Designing a nanobody against a BrnT family toxin

An arginine on a helix of the target, a bacterial BrnT family toxin, meets the framework, CDR2 and CDR3 of our starting nanobody all at once. The rest of the site spreads across neighboring strands and loops. All structures and changes in binding here come from computation, not measurement.

Target sequence: MTQLGWDEAKNLRNALKHSVNFLAMKDFDWHSVLESTDDRNNYGETRYTAIGYLKDRLHVCIYTERKGLRRIISLRKANARERRLYEEKTQKTRGKQKNRIDE

Starting nanobody: EVQLVESGGGLVQAGGFLRLSCELRGSTSRNPPMAWFRQAPGKEREFVAGMRFFEDYAEFVKGRFTISRDNAKSTVYLQMSSLKPEDTAIYFCARPGGFAGVDDVEGADYWGRGTQVTVSS

Backbone model:
């Protein structure tokens, strides 16, 4: 079980800039997630950039994780290019993905 | 300070191949996002290939270019084949910001100085 947290000042800036509130992450489908590790912070926290579904819309978030807490840093809707690639690689990979992963 | 150092550019005949390298220095990231852009004289810098969640390619290079990485060497490669005169440009390595799309030229945190690729007809 993973707890979510965030800095409320960052949440307000994110909502103003991207029209998405961090609270929406409670509906994030972590089973749909692909992650890239971005270890820009060396103080014992690993940063991740993740793409996955927030209900029926693909989103990108940045979060850190330490001792079971995921702290949300940024959140936005995925752009059209990210959506097309995500769908191609995870759900519609050349029609053959049902049996194996094409690389 | 983070530095990106490109190498491997040069002069090649049409139909030929080159392998560009981009070494990431001064970073502790184990698997950072990386991208290649190019710029011909008098034109805007344009996305060529990148990797964060997936390998991603501009349409004009699909099937001809392959991006890859060697994390032990902190190096990302662009394998270029079936080169055309219109591929002539300075090729830049970039590190996209954590929140930016890899194809977003304004979202890159760091840029290399570039390496010239010239494809003769």
């Amino acid at each position: 079980m993973t707890q979510l947290g965030w800095d409320e000042a960052k949440n307000l800036r994110n909502a103003l800039k991207h029209s998405v509130n961090f609270l929406a992450m409670k509906d994030f489908d972590w089973h749909s997630v692909l992650e890239s590790t971005d270890d820009r912070n060396n103080y014992g926290e690993t940063r991740y950039t993740a793409i996955g579904y927030l209900k029926d819309r693909l989103h990108v978030c940045i979060y850190t994780e330490r001792k079971g807490l995921r702290r949300i840093i940024s959140l936005r809707k995925a752009n059209a290019r990210e959506r097309r690639l995500y769908e191609e690689k995870t759900q519609k990979t050349r029609g053959k993905q049902k049996n194996r992963i094409d690389e | 300070e983070v530095q990106l150092v490109e190498s491997g550019g040069g002069l090649v005949q049409a139909g030929g191949f080159l392998r560009l390298s981009c070494e990431l220095r001064g970073s502790t990231s184990r698997n950072p996002p990386m991208a290649w852009f190019r710029q011909a004289p008098g034109k805007e810098r344009e996305f060529v290939a990148g990797m964060r969640f997936f390998e991603d390619y501009a349409e004009f290079v699909k099937g001809r270019f392959t991006i890859s990485r060697d994390n032990a060497k902190s190096t990302v490669y662009l394998q270029m084949s079936s080169l055309k005169p219109e591929d002539t440009a300075i090729y830049f390595c970039a590190r996209p910001g954590g929140f930016a799309g890899v194809d977003d030229v304004e979202g890159a945190d760091y840029w290399g100085r570039g390496t010239q690729v010239t494809v003769s007809s």

Numbering runs sequentially along each chain, without an antibody scheme. That arginine is target Arg81, which forms salt bridges with binder Asp56 and Asp103. Each step edits the working design, meaning the best so far, and is compared with it.

We begin with Asp56Glu in CDR2, where the aspartate pairs with target Arg81 and rests against Leu85. Is this deleterious to binding? Yes, it is predicted to be. Glutamate keeps both contacts, but binder Arg52 leaves target Ser36 and binder Gly98 loses its hydrogen bond to target Thr49. The longer side chain may nudge the nanobody out of place, so Asp56 stays.

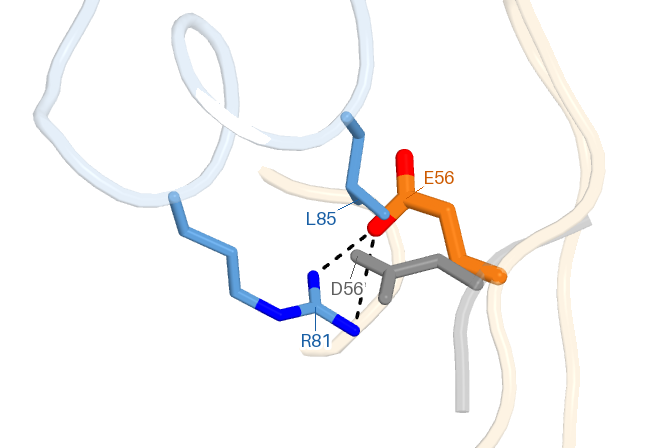
Asp56Glu beside target Arg81 and Leu85, with the old side chain gray, the new one orange and target residues blue. The close-ups each come from a single predicted structure, whose polar contacts are dashed; the discussion ignores those that don't recur across predictions.

Next come Phe99Asp and Gly101Arg in CDR3. Phe99 sits among target His18, Val60, Ile62, Ser74, Leu75 and Arg76, while Gly101 grazes target Arg76 and Glu82. How does this variant compare with the working design? Its predicted affinity falls short. Asp99 only skims the target, and Arg101 finds no lasting partner. A charge may be costly in that partly hydrophobic pocket, but either edit could be responsible.

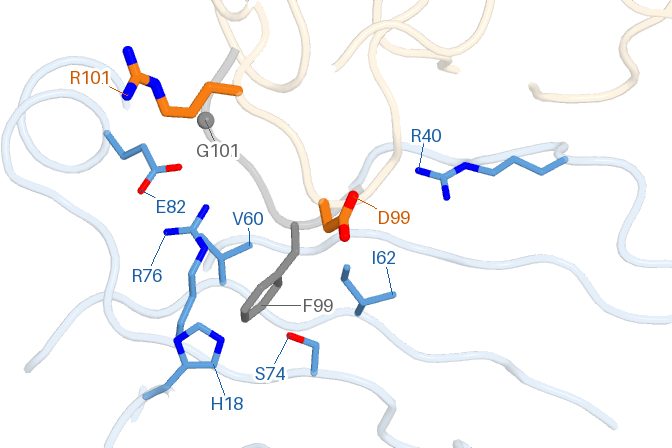
Phe99Asp and Gly101Arg with target Val60, Ile62, Arg76 and Glu82.

Asp109Glu lengthens a CDR3 residue that forms a salt bridge with target Arg40. What affinity change is expected? None to speak of. Glutamate keeps the bridge and also lies against the arginine, suggesting that this pairing tolerates either length. The working design keeps Asp109.

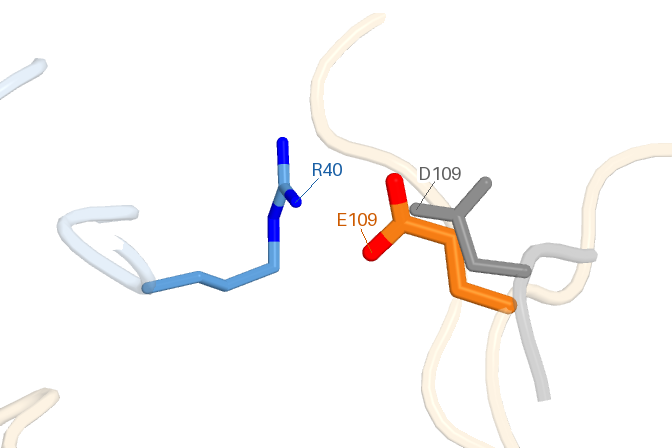
Asp109Glu beside target Arg40.

Now take Phe53Tyr with Asp109Trp. Phe53, in CDR2, covers the target strands at Leu34 to Ser36 and Thr49 to Ile51, and Asp109 pairs with target Arg40. Do we lose affinity? Yes, predicted affinity falls sharply, and the nanobody can no longer be placed reliably. A buried hydroxyl or a bulky ring replacing a charge could be the cause, but this step cannot separate them.

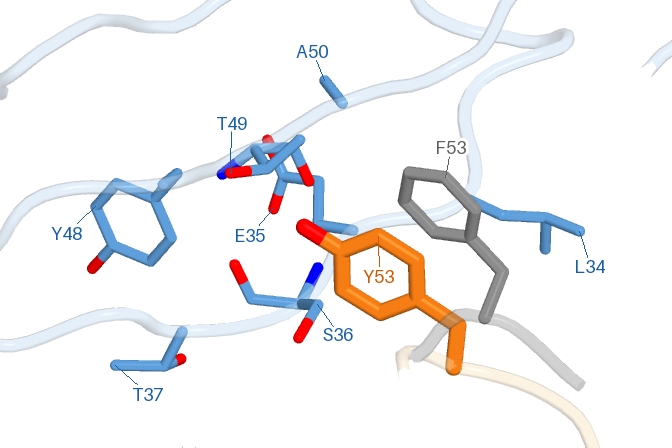
Phe53Tyr, laid onto the earlier pose, near target Leu34, Ser36 and Thr49.

Arg52Gly removes a CDR2 side chain that leans on target Ser36 and Thr49. Should we worry about binding? Yes, it is predicted to worsen greatly, and no dependable arrangement of the complex emerges. Glycine gives up that packing and may also loosen the loop carrying binder Phe53.

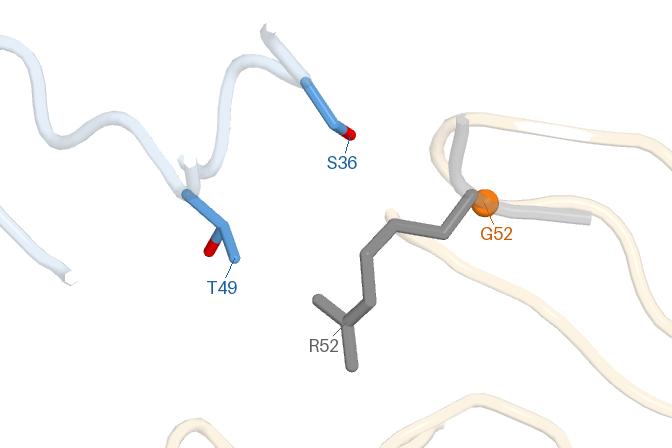
Arg52Gly, laid onto the earlier pose, beside target Ser36 and Thr49.

Phe54Tyr adds a hydroxyl to a CDR2 ring lying against target Leu34, Leu85, Tyr86 and Lys89. Is that deleterious? Yes, severely so in the prediction. The enlarged side chain may not fit between strand and helix, though the modelled complex is too uncertain to show why. We still hold the starting design.

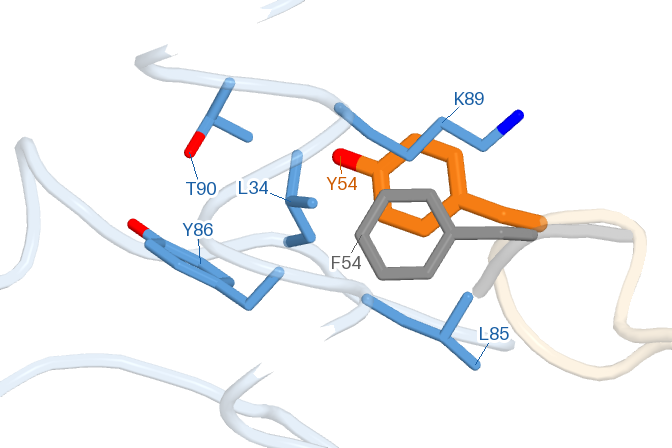
Phe54Tyr, laid onto the earlier pose, among target Leu34, Leu85, Tyr86 and Lys89.

Phe99Asn replaces the ring in the pocket around target Val60, Ile62 and Ser74 with a small amide. How does it compare with the working design? It outperforms it in predicted affinity and is carried forward. Asn99 hydrogen bonds to target Ser74 and the backbone of Val60, while keeping much of the packing and the backbone hydrogen bond to target Arg76. The pocket apparently offers polar partners that a phenyl ring cannot use.

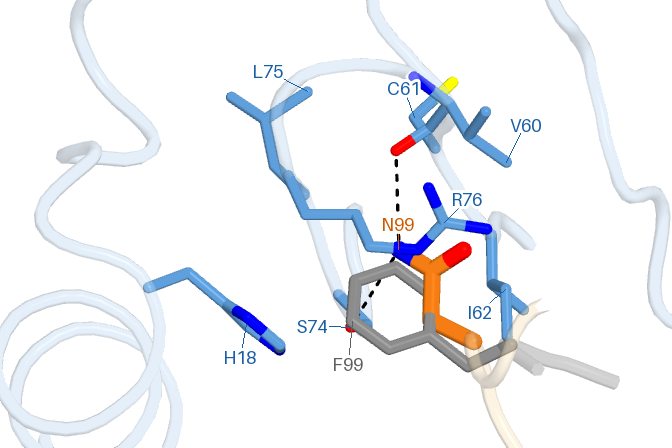
Phe99Asn among target His18, Val60, Ile62, Ser74 and Arg76.

Binder Arg52 now touches target Thr49 and lies near the like charge of target Arg76. What change is expected from Arg52Asp? A decrease in affinity, so the arginine stays. Aspartate loses the Thr49 contact and ends up near target Glu82. Reversing the charge seems to trade one repulsion for another while, like glycine, sacrificing the long side chain's packing.

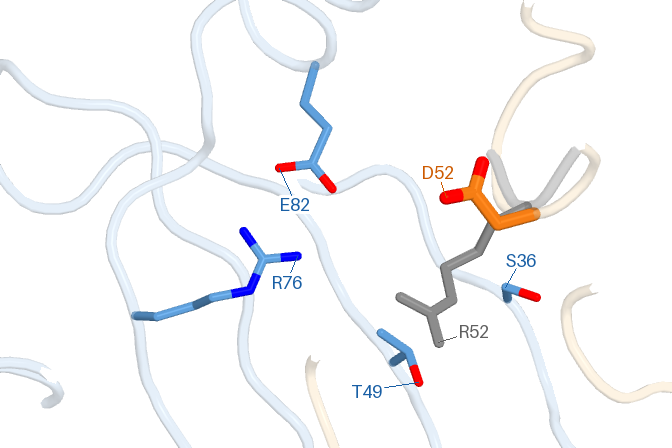
Arg52Asp with target Ser36, Thr49, Arg76 and Glu82.

Pro32, in CDR1, only brushes target Asp38. If we make Pro32Ala, do we lose affinity? No, predicted affinity is about the same. Alanine makes similarly faint contact with target Thr37, so this position probably contributes little. With nothing gained, Pro32 remains.

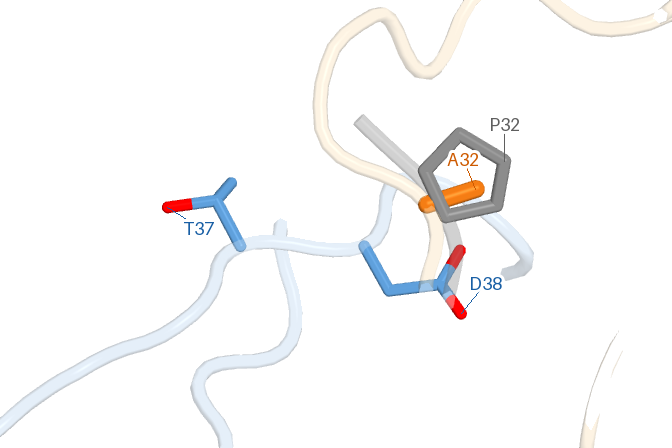
Pro32Ala beside target Thr37 and Asp38.

Phe53Ala removes the ring covering the target strands, while Ala58Asp puts an acid where CDR2 grazes target Arg81. Is there cause for concern? Yes, binding is predicted to worsen. Asp58 gains a salt bridge to Arg81, but binder Asp56 loses its own, and Ala53 retains packing only with target Thr49. New salt bridges elsewhere apparently cannot offset these losses, though neither edit is tested alone.

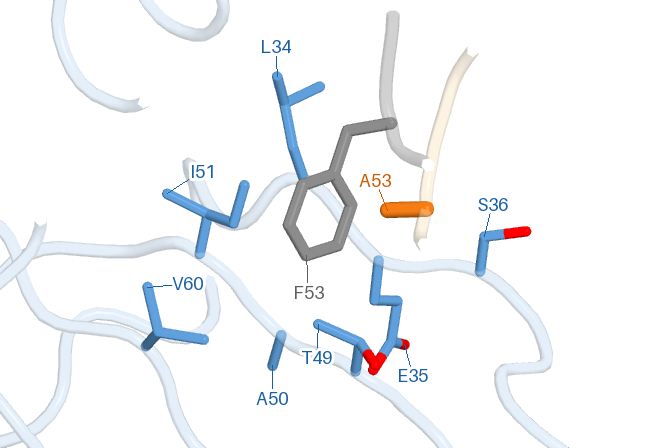
Phe53Ala with target Glu35, Ser36, Thr49, Ile51 and Val60.

Asp103Leu and Asp109Asn both remove acids from CDR3. Asp103 pairs with target Arg81 and hydrogen bonds to Asn79, whereas Asp109 now hardly reaches target Arg40. Is the combination deleterious? Yes, predicted binding is far poorer, with no trustworthy placement on the target. Asp103 has more to lose and is the likelier cause, but that is an inference.

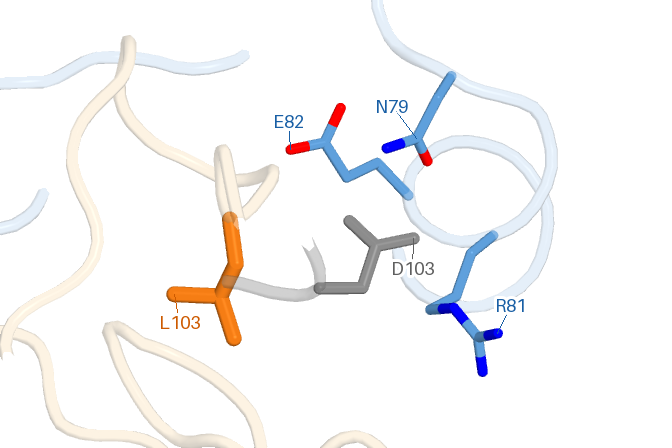
Asp103Leu, laid onto the earlier pose, near target Asn79, Arg81 and Glu82.

Pro96Asp and Asp109Gly alter CDR3 residues that each lightly touch target Arg40. How does this variant compare? It falls short of the working design in predicted affinity. Asp96 merely grazes target Ile62, Gly109 has no stable partner, and CDR2 loses some packing despite new backbone hydrogen bonds. Removing a proline while adding a glycine may make CDR3 too flexible.

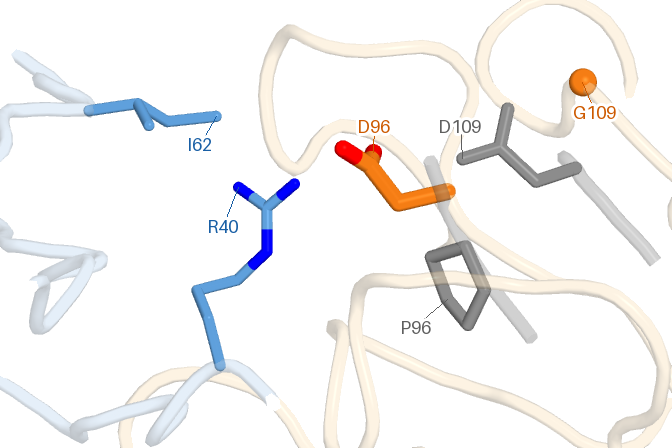
Pro96Asp and Asp109Gly with target Arg40 and Ile62.

Gly98Glu adds a side chain where CDR3 just reaches target Ile62. What is the expected affinity change? A decrease. Glutamate forms a salt bridge with target Arg47 and touches Arg40 and Ile62, but sits near the like charge of target Asp38. Binder Asn99 also loses its hold on target Val60, so the new contacts probably cost more than they bring.

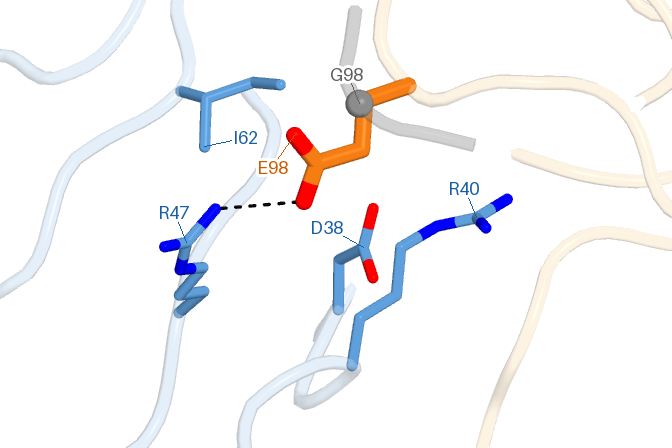
Gly98Glu among target Asp38, Arg40, Arg47 and Ile62.

Ser29Ala removes a CDR1 hydroxyl that hydrogen bonds to target Asp38, and Gly98Pro replaces the glycine near target Ile62. Do we lose affinity? Yes, it falls in the prediction. Ala29 rests against target Asp38 and Pro98 against target Arg47, but binder Asn99 again loses its hydrogen bond to target Val60. This hints that glycine helps seat its neighbor, although Ser29Ala may contribute too.

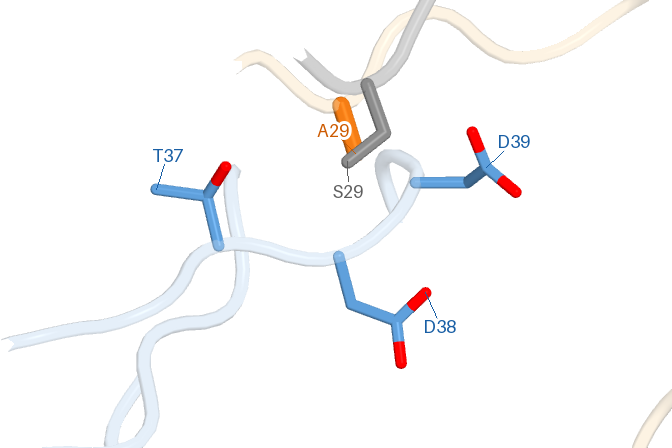
Ser29Ala near target Thr37, Asp38 and Asp39, with the old binder laid onto the new pose.

Ser29Asn changes only the serine bonded to target Asp38. Should we fear for binding? No, the prediction leaves it about where it was. Asparagine instead contacts target Asp39 and hydrogen bonds to its backbone, plausibly an even exchange. The working design keeps Ser29.

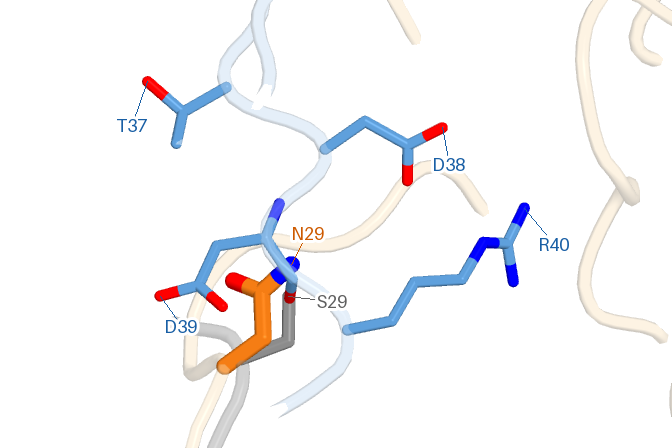
Ser29Asn beside target Asp38 and Asp39.

Consider Phe54Lys with Gly101Ala. Phe54 now rests on target Leu85 and Tyr86, and Gly101 skims target Arg76 and Glu82. Are these edits deleterious? No, they are predicted to be advantageous, and both are kept. Lys54 lies along target Leu34 and Lys89, Ala101 stays in light contact, and CDR1 gains hydrogen bonds to target Thr37 and Asp38, though binder Phe53 and Asn99 shed some packing. A flexible lysine may fit where a rigid tyrosine cannot, but neither edit can be credited alone.

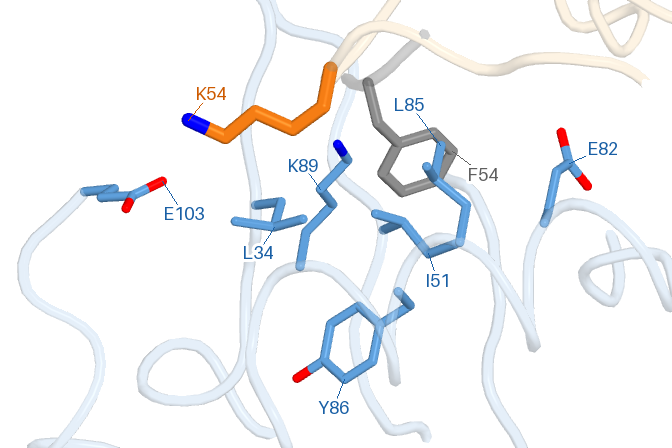
Phe54Lys among target Leu34, Leu85, Tyr86 and Lys89.

The best design carries Phe54Lys, Phe99Asn and Gly101Ala, and is predicted to bind far better than the start.

Final sequence: EVQLVESGGGLVQAGGFLRLSCELRGSTSRNPPMAWFRQAPGKEREFVAGMRFKEDYAEFVKGRFTISRDNAKSTVYLQMSSLKPEDTAIYFCARPGGNAAVDDVEGADYWGRGTQVTVSS

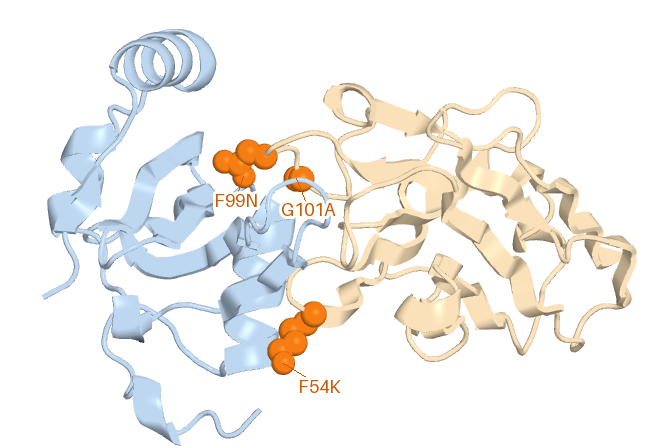
The final complex, with the target pale blue, the binder pale orange and side chains that differ from the start as orange spheres.

What, then, does this target want? The predictions favor aspartates at binder positions 56 and 103 around target Arg81, with Arg52 and Phe53 lying across the target strands. At binder position 99 they favor a small neutral amide that can hydrogen bond within the pocket, with glycine beside it at 98. Lys54 and Ala101 are favored as a pair, while CDR1 supplies hydrogen bonds along target Thr37, Asp38 and Asn41.

Binder positions 29, 32 and 109 tolerate the modest single edits tried. The predictions argue against shortening Arg52, lengthening Asp56, placing tyrosine at 54 or giving Gly98 a side chain. Less certainly, since the evidence comes from paired edits, they also discourage replacing Phe53 or Asp103, or putting an acid at 99.